# Substitutions in a nanobody against a START domain protein

The target is a START domain protein from Haloquadratum walsbyi.

Target sequence: MTTNPAFEHTPDGRKIVVGRELSVGRDIAWNLLRNTQQWTEWGPSVRAVECNQQFIDIDTTGRVQTVGGLWLPFEITSCLSYRWHWRVMKLPATGHRVDQPSTGSPREGCRVIFELPILAAWYIPVCSRALDRIESILL

Starting nanobody, numbered sequentially along the chain: QVQLVESGGGLVRTGGSLRLSCAASGSISGLYGMKWYRQAPGLQREWIATISRRGYTYYASSVEGRFTGSRENEETVYLYLNNLEPEDTAVYYCEVQLKKTKQAYWGQGTQVTVSS

This is the structural model for those sequences.
């Protein structure tokens, strides 16, 4: 099980990564994460989404509704090579990526990862719950 | 202890259809959903479909559009094989894994033979 948080060193500092190996193809998991119509199914902090594009790409914009009912604007700032990032209220938010599995074929396995700034460690349980939901949807 | 039994294989002509089933028995709580694989003579076992616990389905590109999976209940799933071609000739297996340990259980397989 790889759901335990870890740190990754980057040129911009250390990030907290929360990831999980799943027995599901890399492209299948990737399409779930990019599909705005599914964000409410796996994103515990997302109650609703308003977006003109079903699948996000760079510069996609929209609004997400928080659990408390507040609508926040978002912008996708990168969406390439199984990784996407966004800004919410013009602030950098979580990173989302789907890595190759540690063993076996990406047709049959993957590792889903959320990337957090160090100061957002309080969000780790939300990411773990998101991973639980993703697993429940796809397995 | 989990047992899986596949059934529904047989001989069909090109363009024909079959329905495979996979039935699980034993201690089935705590299992992930069921996956279908096939193995043609001399080739490696190939994943072809997954039917998740919640009933979501997804397929390998080689069979998408022709094969359809569905879940009847917690114990049984089906795989509908349509527009069969000789290249689909293989032993078809279902597989399930325990959530806690990832231990896999396999059925003994059911033969599908597609004649010209």
């Amino acid at each position: 099980m790889t759901t335990n948080p870890a740190f990754e060193h980057t040129p911009d500092g250390r990030k907290i990564v929360v990831g999980r190996e799943l027995s599901v193809g890399r492209d299948i998991a990737w399409n779930l994460l990019r599909n705005t119509q599914q964000w409410t199914e796996w994103g515990p902090s997302v109650r609703a989404v308003e977006c003109n594009q079903q699948f996000i790409d760079i510069d996609t914009t929209g609004r997400v509704q928080t659990v408390g009912g507040l609508w926040l604007p978002f912008e996708i700032t990168s969406c390439l090579s199984y990784r996407w990032h966004w800004r919410v209220m013009k602030l950098p938010a979580t990173g989302h990526r789907v890595d190759q599995p540690s063993t076996g074929s990406p047709r049959e396995g993957c590792r889903v990862i959320f990337e957090l700034p160090i100061l957002a460690a309080w969000y780790i349980p939300v990411c773990s719950r998101a991973l639980d939901r993703i697993e429940s949807i796809l397995l | 202890q989990v047992q899986l039994v596949e059934s529904g294989g047989g001989l069909v002509r090109t363009g024909g259809s079959l329905r495979l089933s996979c039935a699980a028995s034993g201690s089935i709580s705590g299992l992930y959903g069921m996956k279908w694989y096939r193995q043609a003579p001399g080739l490696q076992r190939e994943w072809i479909a997954t039917i998740s616990r919640r009933g979501y389905t997804y397929y390998a590109s080689s069979v998408e559009g022709r094969f359809t999976g569905s879940r009847e209940n917690e114990e049984t799933v089906y795989l509908y094989l349509n527009n069969l071609e000789p290249e689909d000739t293989a032993v078809y297996y279902c597989e399930v894994q325990l959530k806690k340990t990832k231990q896999a259980y396999w059925g003994q397989g059911t033969q599908v033979t597609v004649s010209s």

All structures and outcomes described here are computed, and none rests on a binding measurement.

## Design 1: S52T

S52T is expected to reduce affinity relative to the starting nanobody, which remains the baseline. In CDR2, Ser52 hydrogen-bonds to the backbone of target Ile137 and lies against Leu138 and Leu139. Threonine keeps these contacts, but binder Arg53 loses its backbone hydrogen bond with target Leu139, and binder Trp47 leaves target Glu108. The added methyl group may crowd a close fit.

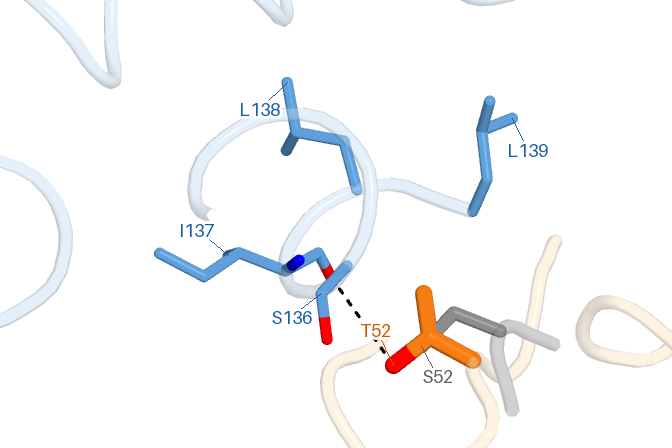
S52T beside target Ser136 to Leu139, with the old side chain gray, the new one orange and target residues blue. Each close-up shows one of several predicted models, with close polar atoms joined by dashes; the text goes by what most predictions agree on, which may be fewer bonds.

## Design 2: G33I/R53G

The G33I/R53G design is expected to be a far weaker binder and is discarded. In the baseline, CDR1 Gly33 grazes target Leu139, and CDR2 Arg53 bonds to the same residue, backbone to backbone. The variant cannot be placed reliably. Isoleucine may obstruct the approach, or glycine may loosen CDR2, but the effects cannot be separated.

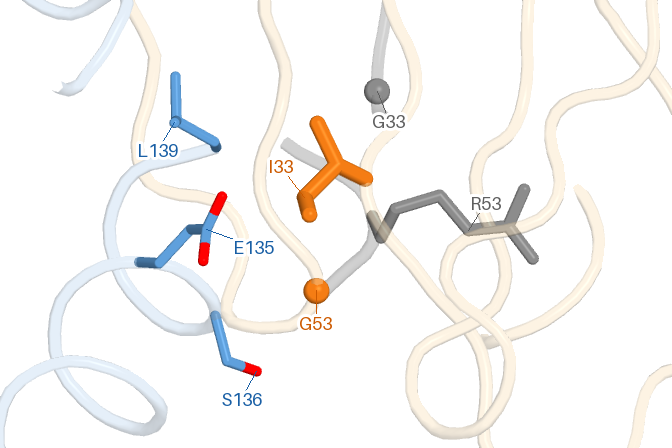
G33I/R53G with target Glu135, Ser136 and Leu139.

## Design 3: R54K/L98D

Together, R54K/L98D are expected to enhance affinity, and both enter the baseline. In CDR2, Arg54 forms a salt bridge with target Glu41 and rests on Ser136 and Ile137; lysine instead touches and hydrogen-bonds to Ser136. CDR3 position 98 has no persistent target contact as leucine or aspartate. The contacts do not clearly explain the gain, and neither substitution can be credited alone.

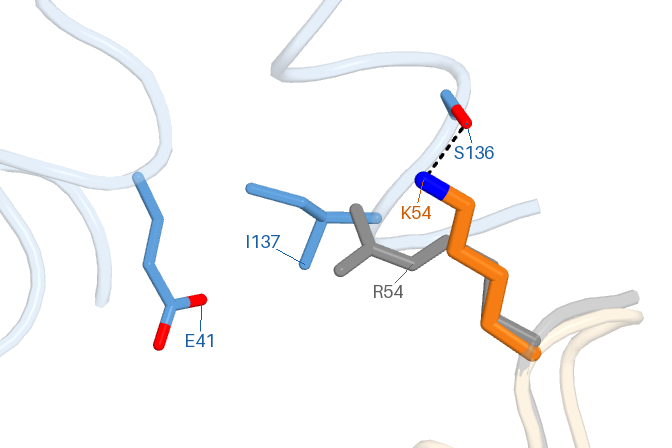
R54K with target Glu41, Ser136 and Ile137.

## Design 4: Y56L

Y56L is expected to reduce affinity sharply and is not kept. Tyr56 of CDR2 lies against target Leu138, whereas leucine only brushes Ile137. Binder Lys54 also loses its hold on target Ser136. Hydrophobicity alone seems insufficient here, perhaps because a flat ring reaches the surface better than a shorter, branched chain.

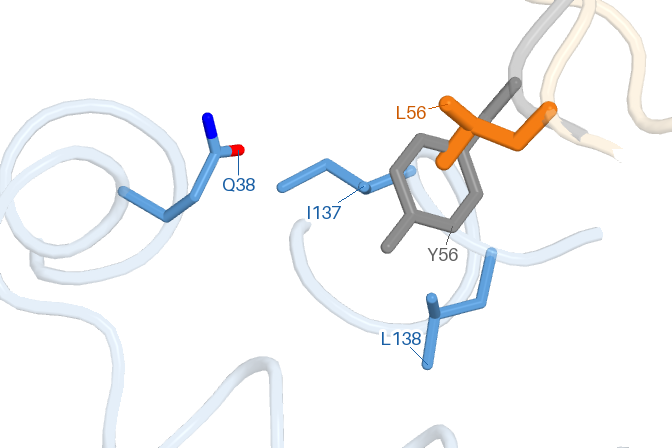
Y56L with target Gln38, Ile137 and Leu138.

## Design 5: Y32V

With Y32V, the nanobody is expected to be a much weaker binder, so tyrosine stays. This CDR1 residue hydrogen-bonds to target Glu135 and packs against both Glu135 and Leu139. No dependable pose emerges for valine, which lacks the hydroxyl and probably the reach to span these residues.

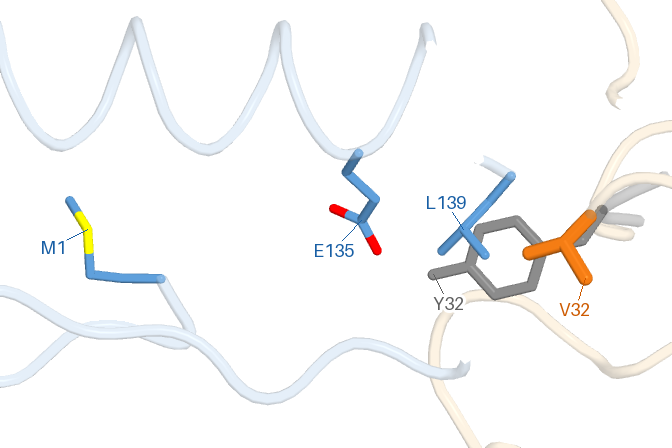
Y32V with target Met1, Glu135 and Leu139.

## Design 6: R53K/Y58K

The CDR2 pair R53K/Y58K is expected to reduce affinity greatly and is dropped. Binder Tyr58 covers target Val24, Ile28 and Leu138 and hydrogen-bonds to the Leu138 backbone. A charged lysine plausibly suits this nonpolar patch poorly, whereas the backbone bond from binder position 53 to target Leu139 could in principle survive. The variant's pose is uncertain, however, and neither substitution is tested alone.

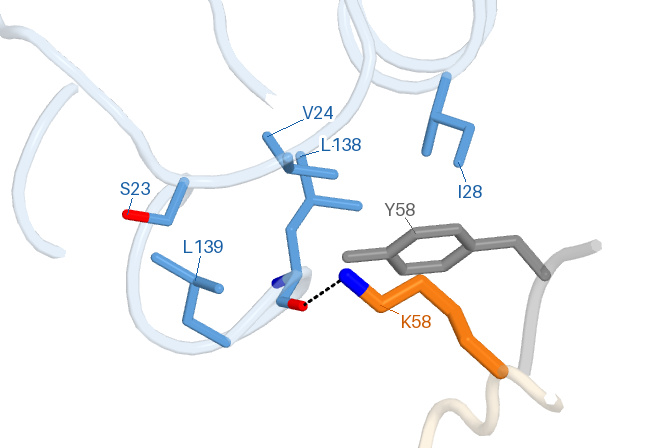
Y58K with target Ser23, Val24, Ile28, Leu138 and Leu139.

## Design 7: A104R

A104R is expected to give a stronger binder and is carried forward. In CDR3, Ala104 makes no lasting target contact, while arginine just reaches target Glu108. Binder Tyr37, in the framework, gains a hydrogen bond to that glutamate, and binder Tyr56 trades its contact with target Leu138 for a hydrogen bond to Glu41. The benefit may combine charge attraction with these adjustments.

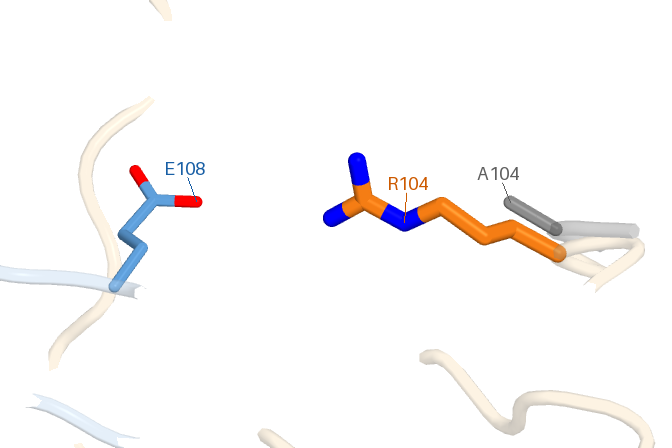
A104R with target Glu108.

## Design 8: S52N

S52N is expected to reduce affinity severely, leaving the baseline unchanged. Asparagine keeps serine's hydrogen bond to the backbone of target Ile137 and adds one to that of Ser136, but the nanobody shifts. Binder Tyr37 and Trp47 lose contacts with target Glu108, and binder Arg53 loses its bond with target Leu139. As with threonine, extra bulk here appears to cost contacts elsewhere.

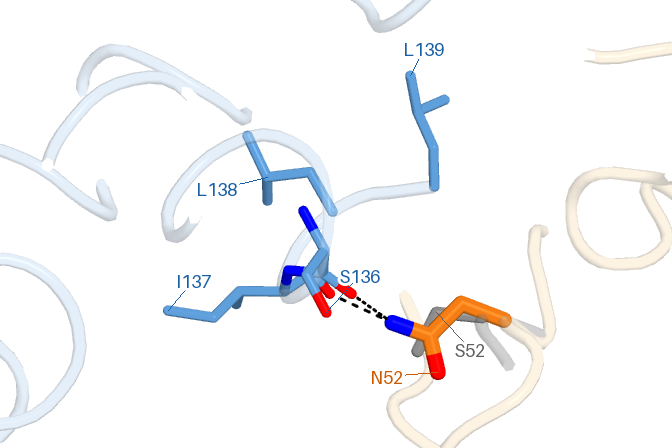
S52N with target Ser136 to Leu139.

## Design 9: K35L/R104K

A far weaker binder is expected from K35L/R104K, and neither substitution is retained. Lys35 of CDR1 donates a hydrogen bond to the backbone of target Ser23, which a leucine side chain cannot do. Binder Lys104 lacks arginine's light contact with target Glu108, and binder Tyr37 and Trp47 lose their interactions there too. Either substitution, or both, could be responsible.

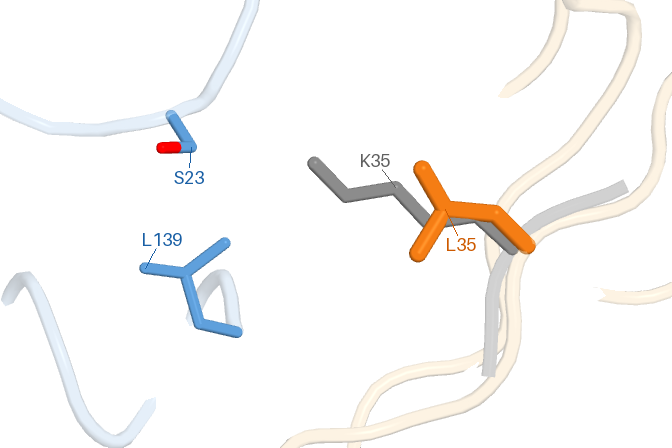
K35L with target Ser23 and Leu139.

## Design 10: Q97E

Q97E is expected to leave affinity about the same, and the baseline keeps glutamine. Both residues hydrogen-bond from CDR3 to target Ser23, although binder Trp47 loses contact with target Glu108 in the variant. The similarly sized side chains can each accept a bond from serine, which may explain why the charge is tolerated.

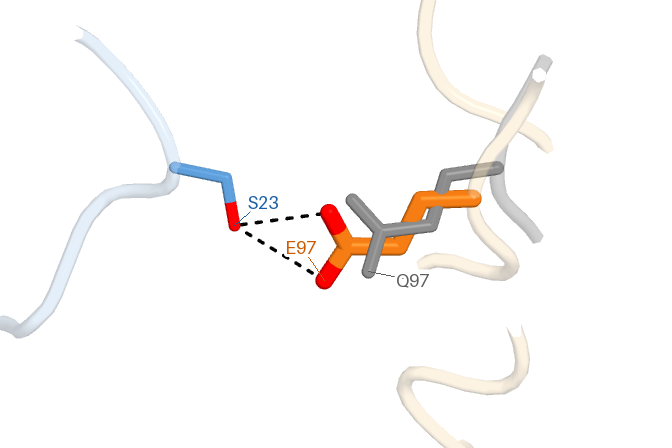
Q97E with target Ser23.

## Design 11: Y56D/R104L

Y56D/R104L is expected to reduce affinity markedly and is set aside. In the baseline, binder Tyr56 bonds to target Glu41 and rests on Ile137, while binder Arg104 lies near target Glu108. The variant has no trustworthy pose. Adding negative charge near one glutamate and removing positive charge near another could both be unfavorable, as could losing the ring.

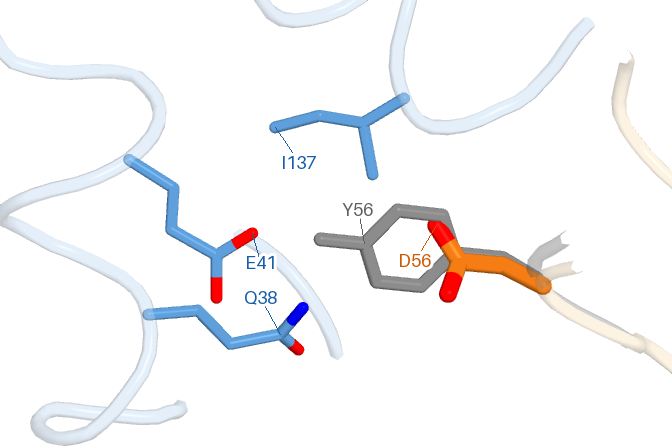
Y56D laid onto the baseline pose, with target Gln38, Glu41 and Ile137.

## Design 12: Y56H

With Y56H, affinity is expected to stay roughly level, and tyrosine is retained. Histidine gives up the bond to target Glu41 and the packing against Ile137, but hydrogen-bonds to the Ile137 backbone. Set beside the leucine result, this suggests that binder position 56 suits a flat ring with a polar group.

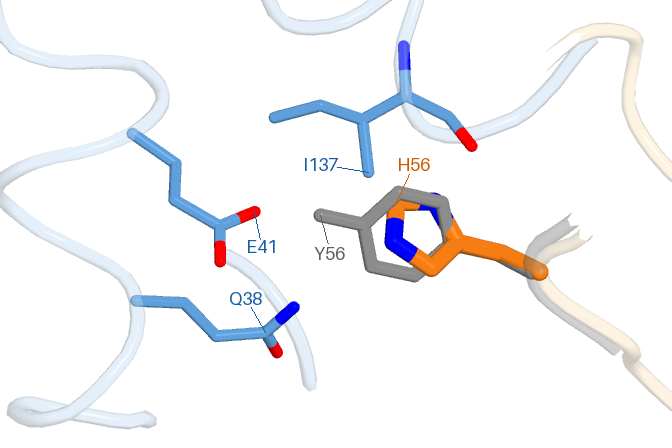
Y56H with target Gln38, Glu41 and Ile137.

## Design 13: S52A

S52A is expected to enhance affinity and joins the baseline. Alanine forfeits serine's hydrogen bond to the backbone of target Ile137, but nestles against Leu138 as well as Leu139. Since the larger threonine and asparagine both keep that bond yet fare worse than serine, a compact fit beside the two leucines appears to matter more.

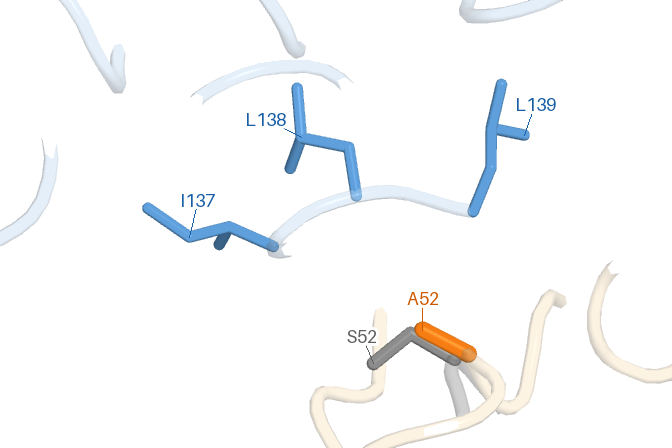
S52A with target Ile137, Leu138 and Leu139.

## Design 14: Y32K

The Y32K design is expected to be a much weaker binder and is rejected. Lysine abandons target Glu135 and Leu139 and merely grazes Ser23. Binder Gly33, Lys35 and Tyr37 lose their hydrogen bonds to the target, though binder Tyr56 picks up target Leu32. Opposite charge is apparently no substitute for tyrosine's ring and hydroxyl, consistent with the valine result.

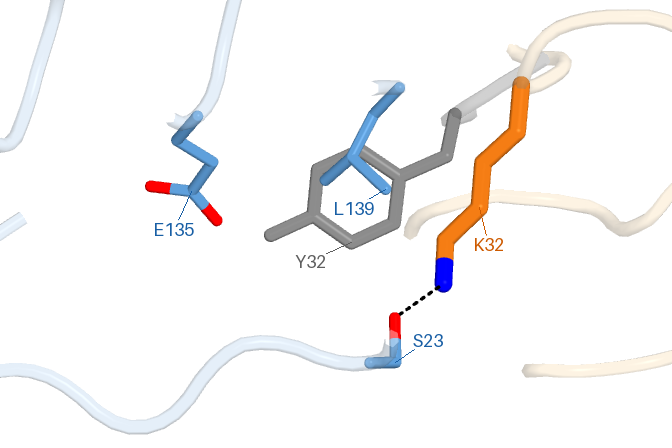
Y32K with target Ser23, Glu135 and Leu139.

## Design 15: Y56D/Y58D

Y56D/Y58D is expected to reduce affinity drastically, so both tyrosines stay. Between them, they cover target Val24, Ile28, Ile137 and Leu138. The variant yields no convincing complex, probably because short, charged aspartates are costly to strip of water and offer little to a hydrophobic surface.

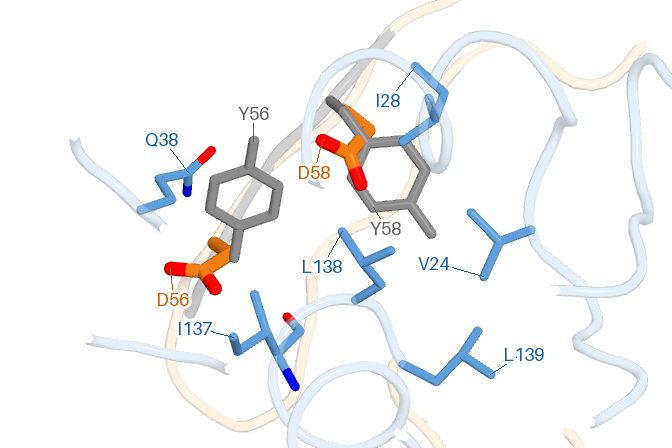
Y56D/Y58D laid onto the baseline pose, with target Val24, Ile28, Ile137 and Leu138.

## Design 16: G33R

G33R is expected to give a weaker binder and is not adopted. In this baseline, binder Gly33 shares a backbone hydrogen bond with target Leu139. Arginine instead leans on Leu139 and bonds to target Ser23, and the pose moves. Binder Tyr56 gains contact with target Leu32, but binder Tyr32 and Lys35 lose their bonds to target Glu135 and Ser23, respectively. The long side chain seems to fit only by displacing its neighbors.

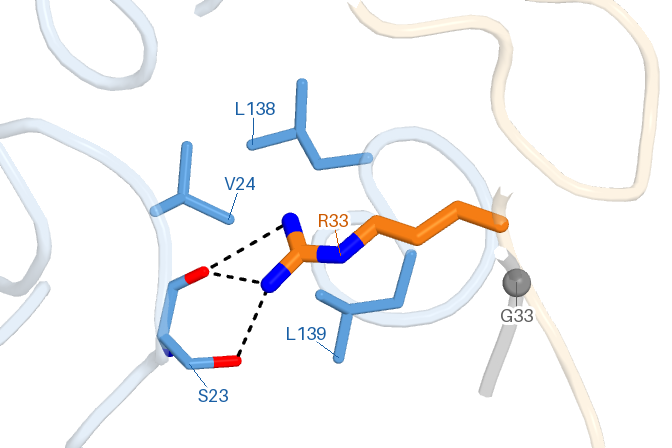
G33R with target Ser23, Val24, Leu138 and Leu139.

## Design 17: Y56S/Q97K

With Y56S/Q97K, a far weaker binder is expected, and the baseline stands. Binder Tyr56 lies on target Ile137 and Leu138, and binder Gln97 bonds to target Ser23. Serine removes the ring, and lysine's charged amine cannot accept a hydrogen bond. Either might matter, but the variant's placement is too uncertain to tell.

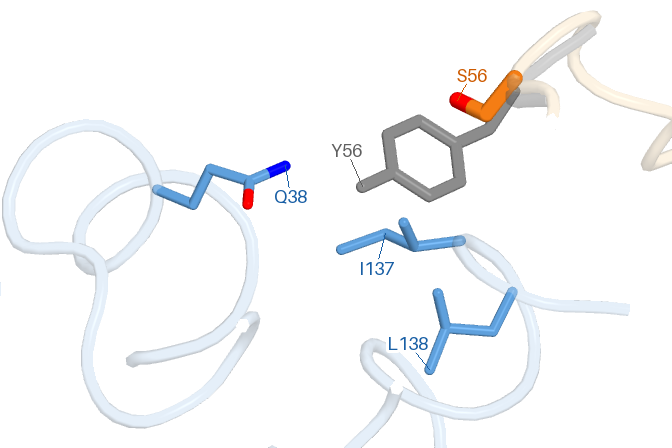
Y56S laid onto the baseline pose, with target Gln38, Ile137 and Leu138.

## Design 18: T50S

T50S is expected to make little difference to affinity and is not carried forward. Thr50 of CDR2 only skims target Leu138, and serine makes no consistent contact. The missing methyl group presumably contributes little.

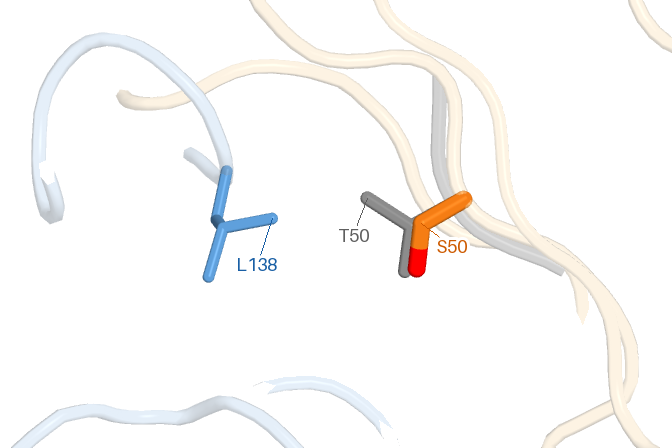
T50S with target Leu138.

## What the predictions favor

The best design overall is design 13, which carries S52A/R54K/L98D/A104R and is expected to be a far stronger binder than the starting nanobody, with a confidently modelled interface.

Final sequence: QVQLVESGGGLVRTGGSLRLSCAASGSISGLYGMKWYRQAPGLQREWIATIARKGYTYYASSVEGRFTGSRENEETVYLYLNNLEPEDTAVYYCEVQDKKTKQRYWGQGTQVTVSS

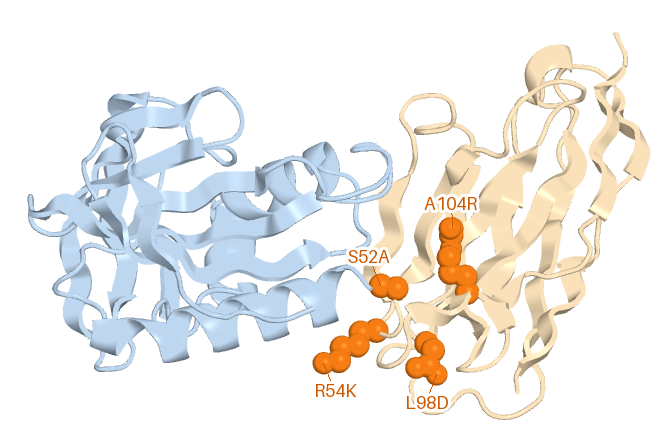
The final complex, with the target pale blue, the binder pale orange and side chains that differ from the start as orange spheres.

The predictions favor a binder that fits closely around the target's C-terminal residues. Aromatic side chains supply much of the packing: binder Tyr32 on target Glu135 and Leu139, binder Tyr56 on target Ile137 and Leu138, and binder Tyr58 on target Val24, Ile28 and Leu138. Histidine is tolerated at position 56. Small residues, Gly33 and Ala52, appear to let the binder's backbone approach, with positions 33 and 53 both bonding to target Leu139.

Polar contacts surround this core. Binder Lys35 and Gln97 bond to target Ser23, and binder Lys54 to target Ser136. Target Glu108 receives a salt bridge from binder Arg104, a hydrogen bond from Tyr37 and packing from Trp47. The binder also tolerates glutamate at 97 and serine at 50.

The predictions disfavor added bulk at binder positions 33 and 52 and loss of the ring at 32 or 56. On the evidence of paired substitutions only, they also disfavor charge at 58 and leucine at 35 or 104. An extra hydrogen bond is not expected to help when it shifts the nanobody away from its other contacts.